Biochemist: The target is ATP synthase subunit delta from Pseudomonadota: MSNATSATSAVADRYASALFDLADNARALDQVAQDLATIRKLIAESKDLARLIASPIIGRAAQTKGLLAVLDAVGIQGLTRNFVGTVAANGRARDLPGMAKAFLAELARRRGETTATVTTAIPLTEAQLQQLTDTLRGVLGGAKVSVDAQVDPDILGGLVVKVGSRLFDSSIRSKLQRLQLAMKGVA

The starting minibinder is: NDLTDEEILTFKILLAIIYLFDEELFEEFMESADGNDPEKFRKQFKKTLKLFMRREKLKKALQ

Modelled complex:
């Protein structure tokens, strides 16, 4: 028996809260948010990177070195880089995706934004993300909308959508799958 | 002229959103949609999306 999701959320919340306070004091909230969104995307799109942060075989020093090399390659520096290095050195690299999610959710809350999470098997294009964001802004009356696009290649049904407290449940998955088959026509 | 994989994913995401906010309109679309004619499907979807946006705007105005 494991309460790993709950325990991971508590650790992620503590680290994210500390980072939030630091970024707020340094007036770097937007930069850190952008950096964390980039890191989440990289982890979701790269099995090698996901393995680096989650593998029990890879030692802390190697995890830290590898993570910082990735950040350097994409130009992530400053507070975000230092935070990631500290997280990895403390043996918490596997919690980094949850920490990023918690930070972004708190920033959205502080700014009065509605958060939408969309999980797909393949990455959304920039155009798809823009259309989704524009649609949600229209639905929510022009309110600020924060769209969190996630990639999970193993996702059942190929789609998970959450908007605020509303969650796409699995009971509608068969309807969407039937529609997808009709849209592709006869093979 | 066929619906591309990119278009299909976009429609699925937007239909999931319609379902979350207006299940009745989602079911209406699913009953009337014609996947065998891509251009007709695009027109039907655009019409449904416009109606969805109008109904959500009206719901907020009446609260």
């Amino acid at each position: 028996m494991s309460n790993a999701t709950s325990a991971t959320s508590a650790v992620a919340d503590r680290y994210a809260s500390a980072l939030f306070d630091l970024a707020d004091n340094a007036r770097a909230l937007d930069q850190v948010a952008q950096d964390l969104a980039t890191i989440r995307k990289l982890i979701a799109e790269s099995k090698d990177l996901a393995r680096l942060i989650a593998s029990p075989i890879i030692g802390r020093a190697a995890q830290t070195k590898g993570l910082l090399a990735v950040l350097d390659a994409v130009g992530i520096q400053g507070l975000t880089r230092n935070f990631v290095g500290t997280v990895a050195a403390n043996g918490r690299a596997r919690d980094l995706p949850g920490m990023a999610k918690a930070f972004l959710a708190e920033l959205a809350r502080r700014r009065g934004e509605t958060t939408a999470t969309v999980t797909t098997a393949i990455p959304l294009t920039e155009a798809q993300l823009q259309q989704l964001t524009d649609t949600l802004r229209g639905v929510l009356g022009g309110a600020k909308v924060s769209v969190d696009a996630q990639v999970d290649p193993d996702i059942l049904g190929g789609l998970v959508v959450k908007v605020g407290s509303r969650l796409f449940d699995s009971s509608i998955r068969s309807k969407l799958q039937r529609l997808q088959l009709a849209m592709k026509g006869v093979a | 002229n066929d619906l591309t994989d990119e278009e299909i994913l976009t429609f699925k995401i937007l239909l999931a959103i319609i379902y979350l906010f207006d299940e009745e309109l989602f079911e209406e679309f699913m009953e009337s949609a014609d996947g065998n004619d891509p251009e007709k499907f695009r027109k039907q979807f655009k019409k449904t999306l416009k109606l969805f946006m109008r109904r959500e705007k009206l719901k907020k105005a009446l609260q």

Structural biologist: All structures and binding effects here are computed predictions, with no experimental measurements behind them.

Biochemist: Round one makes the binder replacements Y19K and L20V. What do the original residues touch, and what happens?

Structural biologist: Both sit in helix 1. Y19 rests on target I172, while L20 lies against target R166 and L167, with a backbone hydrogen bond to R166. The pair is predicted to be severely damaging, so the start remains our reference. No reliable bound arrangement emerges. Lost nonpolar contact is plausible, but I cannot blame either replacement alone.

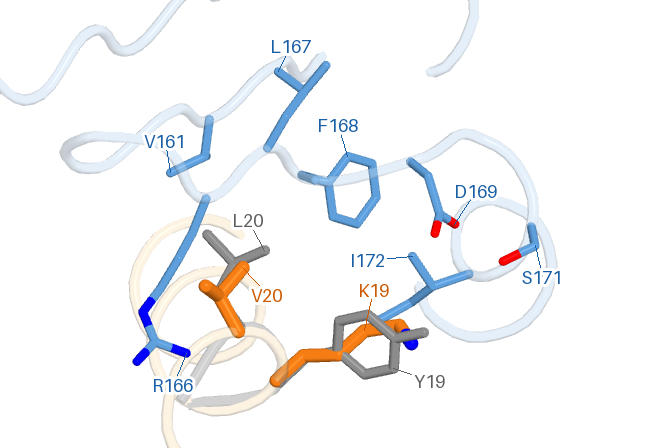
L20V and Y19K overlaid on the reference pose, with old side chains gray, new ones orange, and target residues, including R166, L167 and I172, blue. Only one of the repeated predictions is pictured each time, with dashes for its possible hydrogen bonds; the text counts only contacts that most of the models share.

Biochemist: What if Y19K comes with I13E?

Structural biologist: Binder I13, in helix 1, nestles among target V118, L124, L132 and L159. This round is computed to be strongly unfavorable, and the binder cannot be placed with confidence. Burying a carboxylate among those hydrocarbons would probably be costly, though Y19K may contribute.

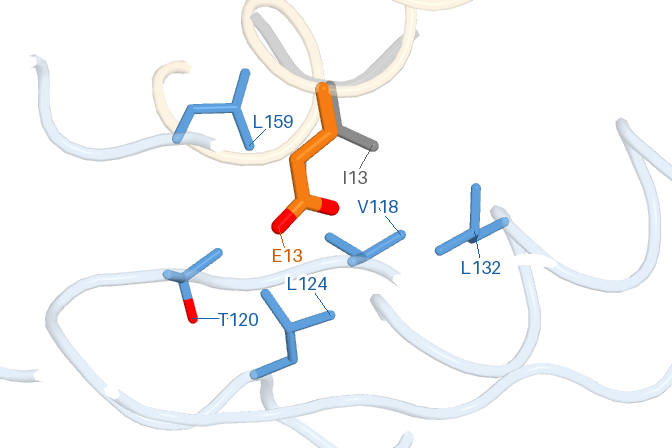
I13E overlaid on the reference pose near target V118, L124, L132 and L159.

Biochemist: And Y19K with G35V?

Structural biologist: Y19 has its contact with target I172, and G35, in a binder loop, only grazes target A182 and M183. The combination is predicted to be damaging, though less severely, and the reference stands. Again there is no dependable pose to explain the result.

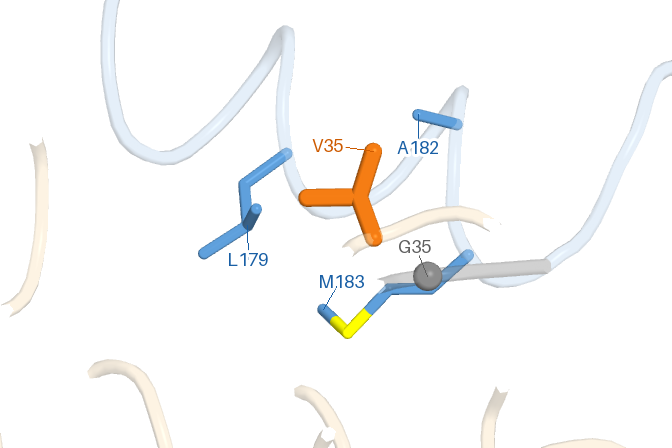
G35V beside target L179, A182 and M183.

Biochemist: Round four combines G35V with E6H. How does that fare?

Structural biologist: Binder E6, early in helix 1, hydrogen-bonds to target T125 and leans on Q128, with a backbone hydrogen bond there too. This pair is computed to be favorable and becomes the reference. H6 contacts target I122, T125 and Q128, trading the T125 hydrogen bond for another to Q128. V35 settles against target A182 and M183, plausibly covering surface that glycine leaves open. Binder K12 also gains target L176 and Q177, and Y19 gains target F168. Either replacement could be responsible.

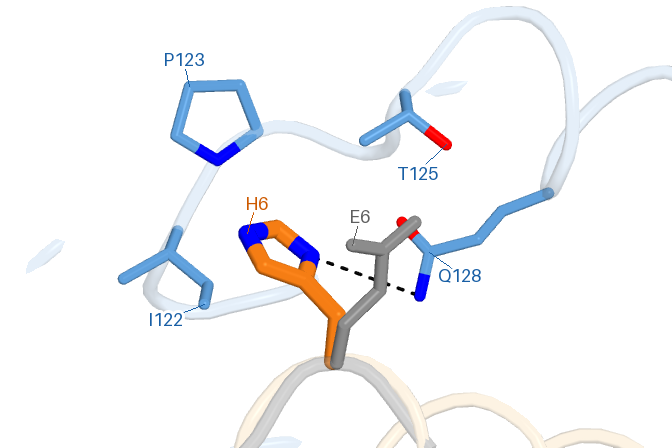
E6H with target I122, P123, T125 and Q128.

Biochemist: On that reference, what about I13V with Y19K?

Structural biologist: I13 occupies the target's nonpolar patch around L124 and L132, and Y19 now meets target F168 and I172. Replacing both is predicted to be highly damaging, leaving no trustworthy pose. Valine may be too short to fill the patch, but the accompanying lysine clouds that inference.

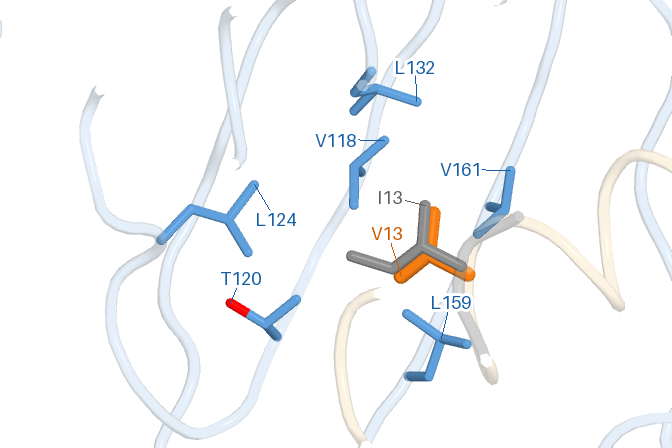
I13V overlaid on the reference pose near target V118, L124, L132 and L159.

Biochemist: Round six is L3Y alone. What happens?

Structural biologist: L3, in the binder's opening loop, touches target M183. Tyrosine is predicted to be advantageous and joins H6 and V35 in the reference. It keeps that contact, while binder F11 gains one with M183 and binder N1 hydrogen-bonds to the backbone of target A182. Binder K12 loses its bond to target Q177. The larger ring may help seat this end around the methionine.

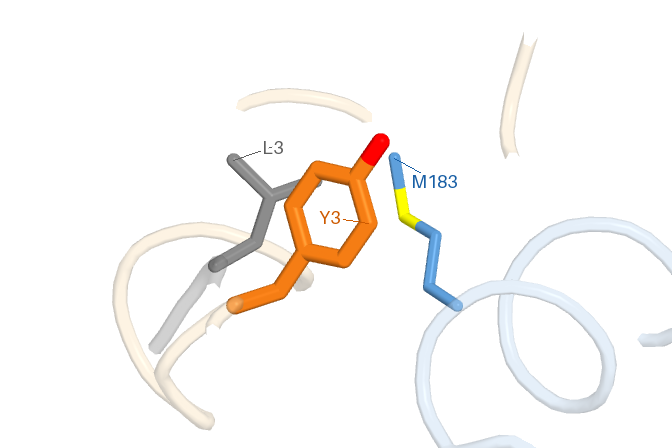
L3Y next to target M183.

Biochemist: How about H6Q together with Y19D?

Structural biologist: H6 contacts target T125 and hydrogen-bonds to Q128, while Y19 covers target F168 and I172. The pair is predicted to be tolerated, with essentially no change, so the reference stays. Q6 keeps the Q128 bonds and adds one to the backbone of target P123, while D19 retains only I172. An aromatic ring at 19 thus seems dispensable here, although Q6 could be offsetting a loss.

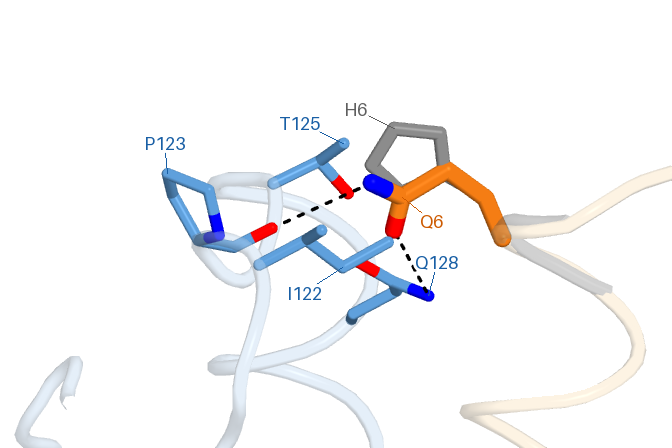
H6Q with target I122, P123, T125 and Q128.

Biochemist: What do K12R and F21S do?

Structural biologist: Both are in helix 1. K12 lies along target L159, L176 and Q180, hydrogen-bonding to Q180, and F21 fits against target V139, L140, V163 and R166. The result is computed to be very unfavorable. R12 keeps the Q180 bond and adds one to the L176 backbone, but S21 scarcely reaches V163 and R166. The binder shifts, and its H6 and L9 lose contacts. I suspect the missing phenyl ring, though arginine's share is unknown.

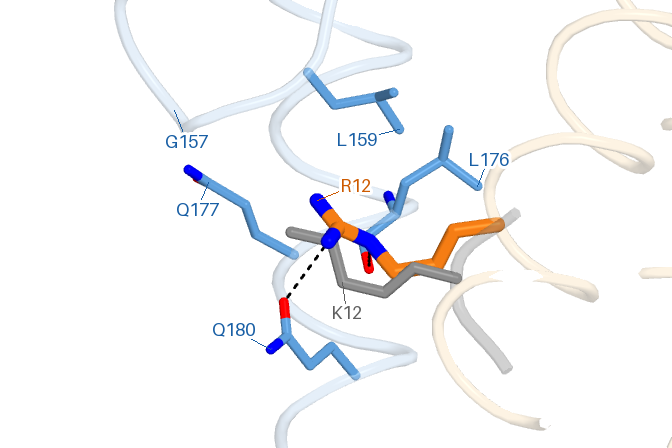
K12R among target L159, L176, Q177 and Q180.

Biochemist: Round nine pairs Y19Q with L20I. What is the prediction?

Structural biologist: Next to Y19's contacts with target F168 and I172, L20 now touches target V163, R166, L167 and F168, keeping its backbone bond. These replacements are predicted to be severely damaging, and no convincing pose results. Isoleucine, like the earlier valine, branches close to the backbone and may fit this helical site poorly, but both rounds also alter position 19.

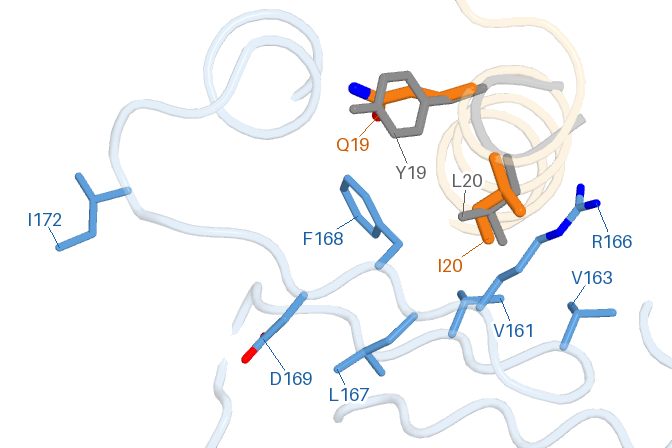
L20I and Y19Q near target V163, R166, L167, F168 and I172.

Biochemist: And T10I with L15Q?

Structural biologist: In helix 1, T10 hydrogen-bonds to target Q128 and L15 rests on target L176. Together the replacements are computed to be strongly unfavorable. I10 touches Q128 without the bond, Q15 only brushes L176, and binder I17 loses target L132. Losing a polar partner, a nonpolar contact or both could account for it.

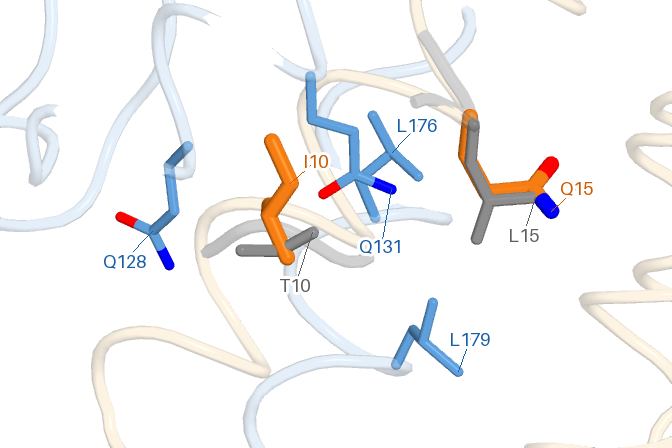
T10I and L15Q with target Q128, Q131, L176 and L179.

Biochemist: What comes of F11Y plus Y19K?

Structural biologist: F11, in helix 1, contacts target M183, and Y19 still spans target F168 and I172. This round is predicted to be damaging. Y11 keeps M183, while K19 holds only I172. Aspartate also loses F168 in a tolerated pair, so that loss alone is a poor explanation. Lysine's positive charge or the new hydroxyl at 11 might matter.

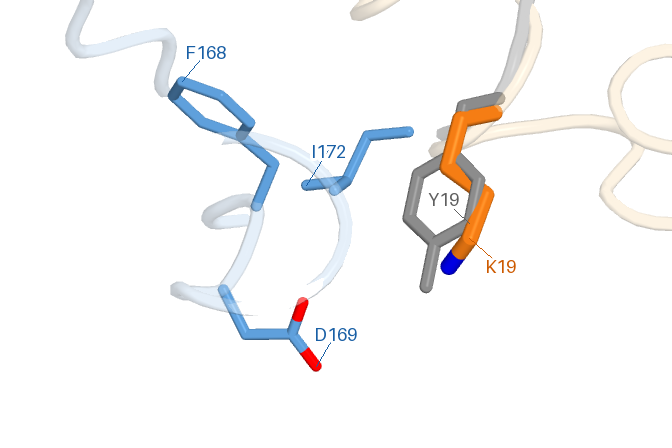
Y19K beside target F168, D169 and I172.

Biochemist: Round twelve makes only V35R. How does it compare?

Structural biologist: The loop valine touches target L179, A182 and M183. Arginine is predicted to be tolerated, about level with the reference, which keeps valine. R35 retains L179 and A182, perhaps through its hydrocarbon stem, but loses M183. New contacts from binder H6 to target I122 and binder K12 to target Q177 may compensate.

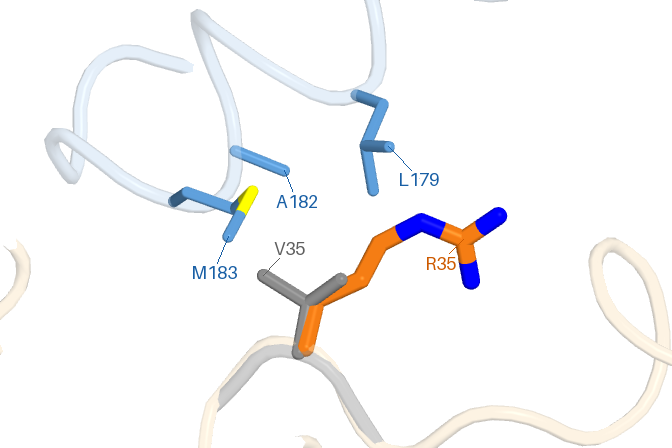
V35R with target L179, A182 and M183.

Biochemist: What about F41Q?

Structural biologist: F41 reaches from helix 3 to target L179 and M183. Glutamine there is computed to be highly unfavorable. It hardly meets either residue, suggesting that this greasy stretch of target helix needs a large nonpolar partner.

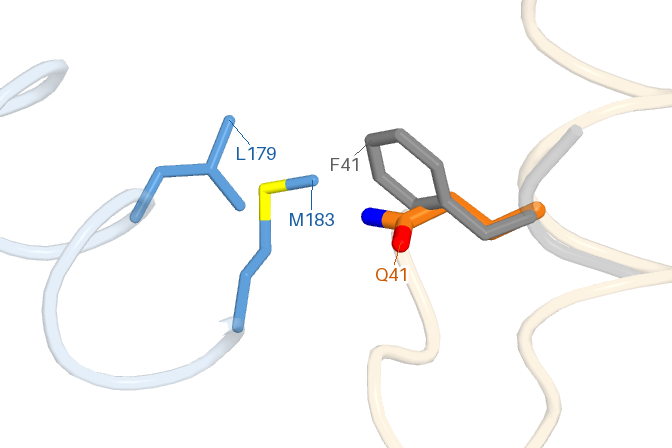
F41Q facing target L179 and M183.

Biochemist: And F26Y?

Structural biologist: F26, in helix 2, lies against target I172, K175 and L176. The replacement is computed to be roughly neutral and is not carried forward. Y26 retains only I172, so the contacts do not explain why so little changes.

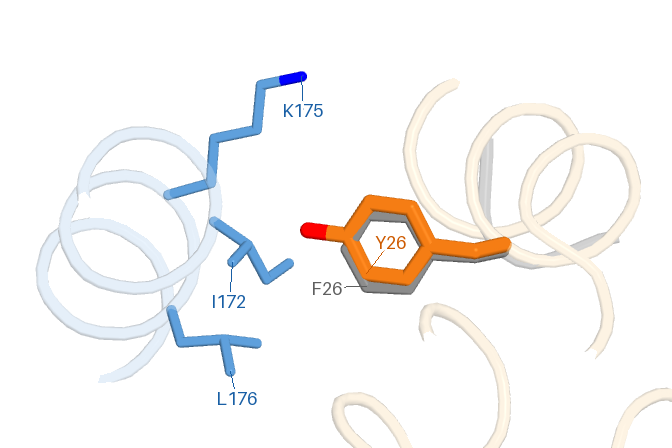
F26Y near target I172, K175 and L176.

Biochemist: How does L14N fare?

Structural biologist: L14, in helix 1, sits against target Q131 and T135. Asparagine is predicted to be very damaging. It only skims both, while binder I17 loses target L132 and binder N1 loses its bond to target A182. Although Q131 and T135 are polar, their carbon atoms probably offer a surface that leucine covers better.

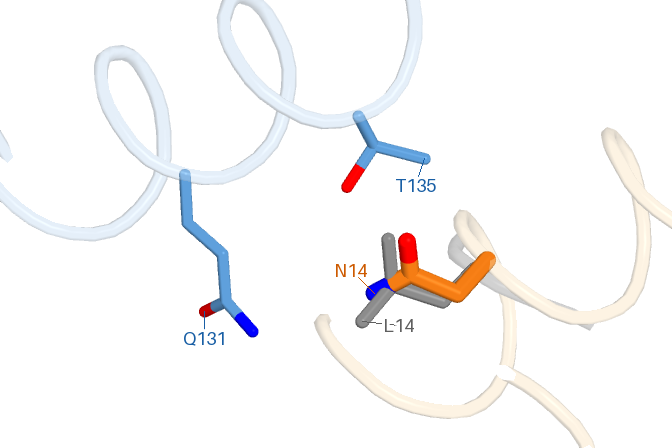
L14N beside target Q131 and T135.

Biochemist: Round sixteen brings N1S and H6E. What happens?

Structural biologist: N1, at the binder's tip, hydrogen-bonds to the backbones of target A182 and M183 and rests against M183. H6 touches target T125 and bonds to Q128. The pair is predicted to be advantageous and becomes the reference. S1 keeps the M183 backbone bond and contacts target K184. E6, the starting residue, regains its T125 hydrogen bond and keeps the backbone bond to Q128. Either could help, and since favorable pairs swap position 6 in both directions, neither histidine nor glutamate is clearly preferred.

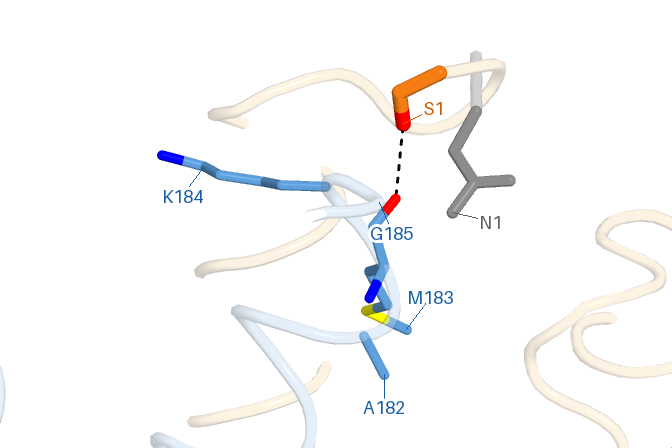
N1S with target A182, M183, K184 and G185.

Biochemist: Which design ranks highest overall?

Structural biologist: That reference, which carries N1S, L3Y and G35V. It is computed to be far more favorable than the start, with a confidently predicted interface. Its sequence is: SDYTDEEILTFKILLAIIYLFDEELFEEFMESADVNDPEKFRKQFKKTLKLFMRREKLKKALQ

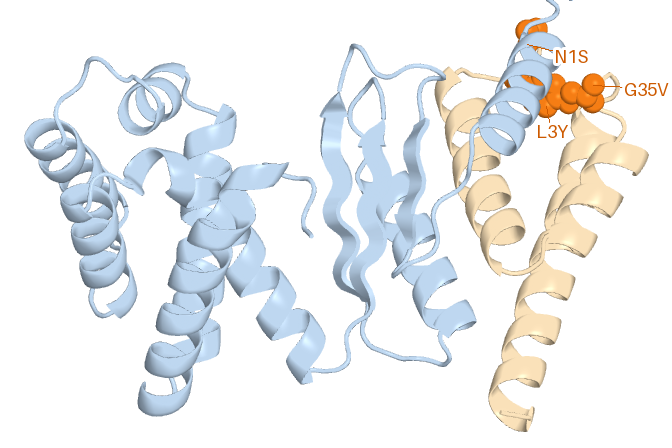
The whole final complex, with the target pale blue, the binder pale orange, and side chains that differ from the start as orange spheres.

Biochemist: So what does this target want from a binder?

Structural biologist: The predictions favor broad nonpolar coverage. Single replacements give the clearest evidence: a large hydrophobic residue at binder 41 against target L179 and M183, leucine at 14 against target Q131 and T135, and tyrosine over leucine at 3 beside target M183. Paired replacements suggest, less firmly, keeping binder I13, L15, L20 and F21 on their nonpolar patches, T10 and K12 as hydrogen-bond partners for target Q128 and Q180, and serine at 1.

There is more freedom at binder 6, where the favored designs carry polar side chains near target Q128, at 26, which takes phenylalanine or tyrosine, and at 35, where valine or arginine reaches target A182. The predictions argue against polar amides at 14 and 41. With the caution that pairs require, they also discourage lysine at 19, charge or shortening at 13, branching near the backbone at 20, and polar residues at 15 and 21.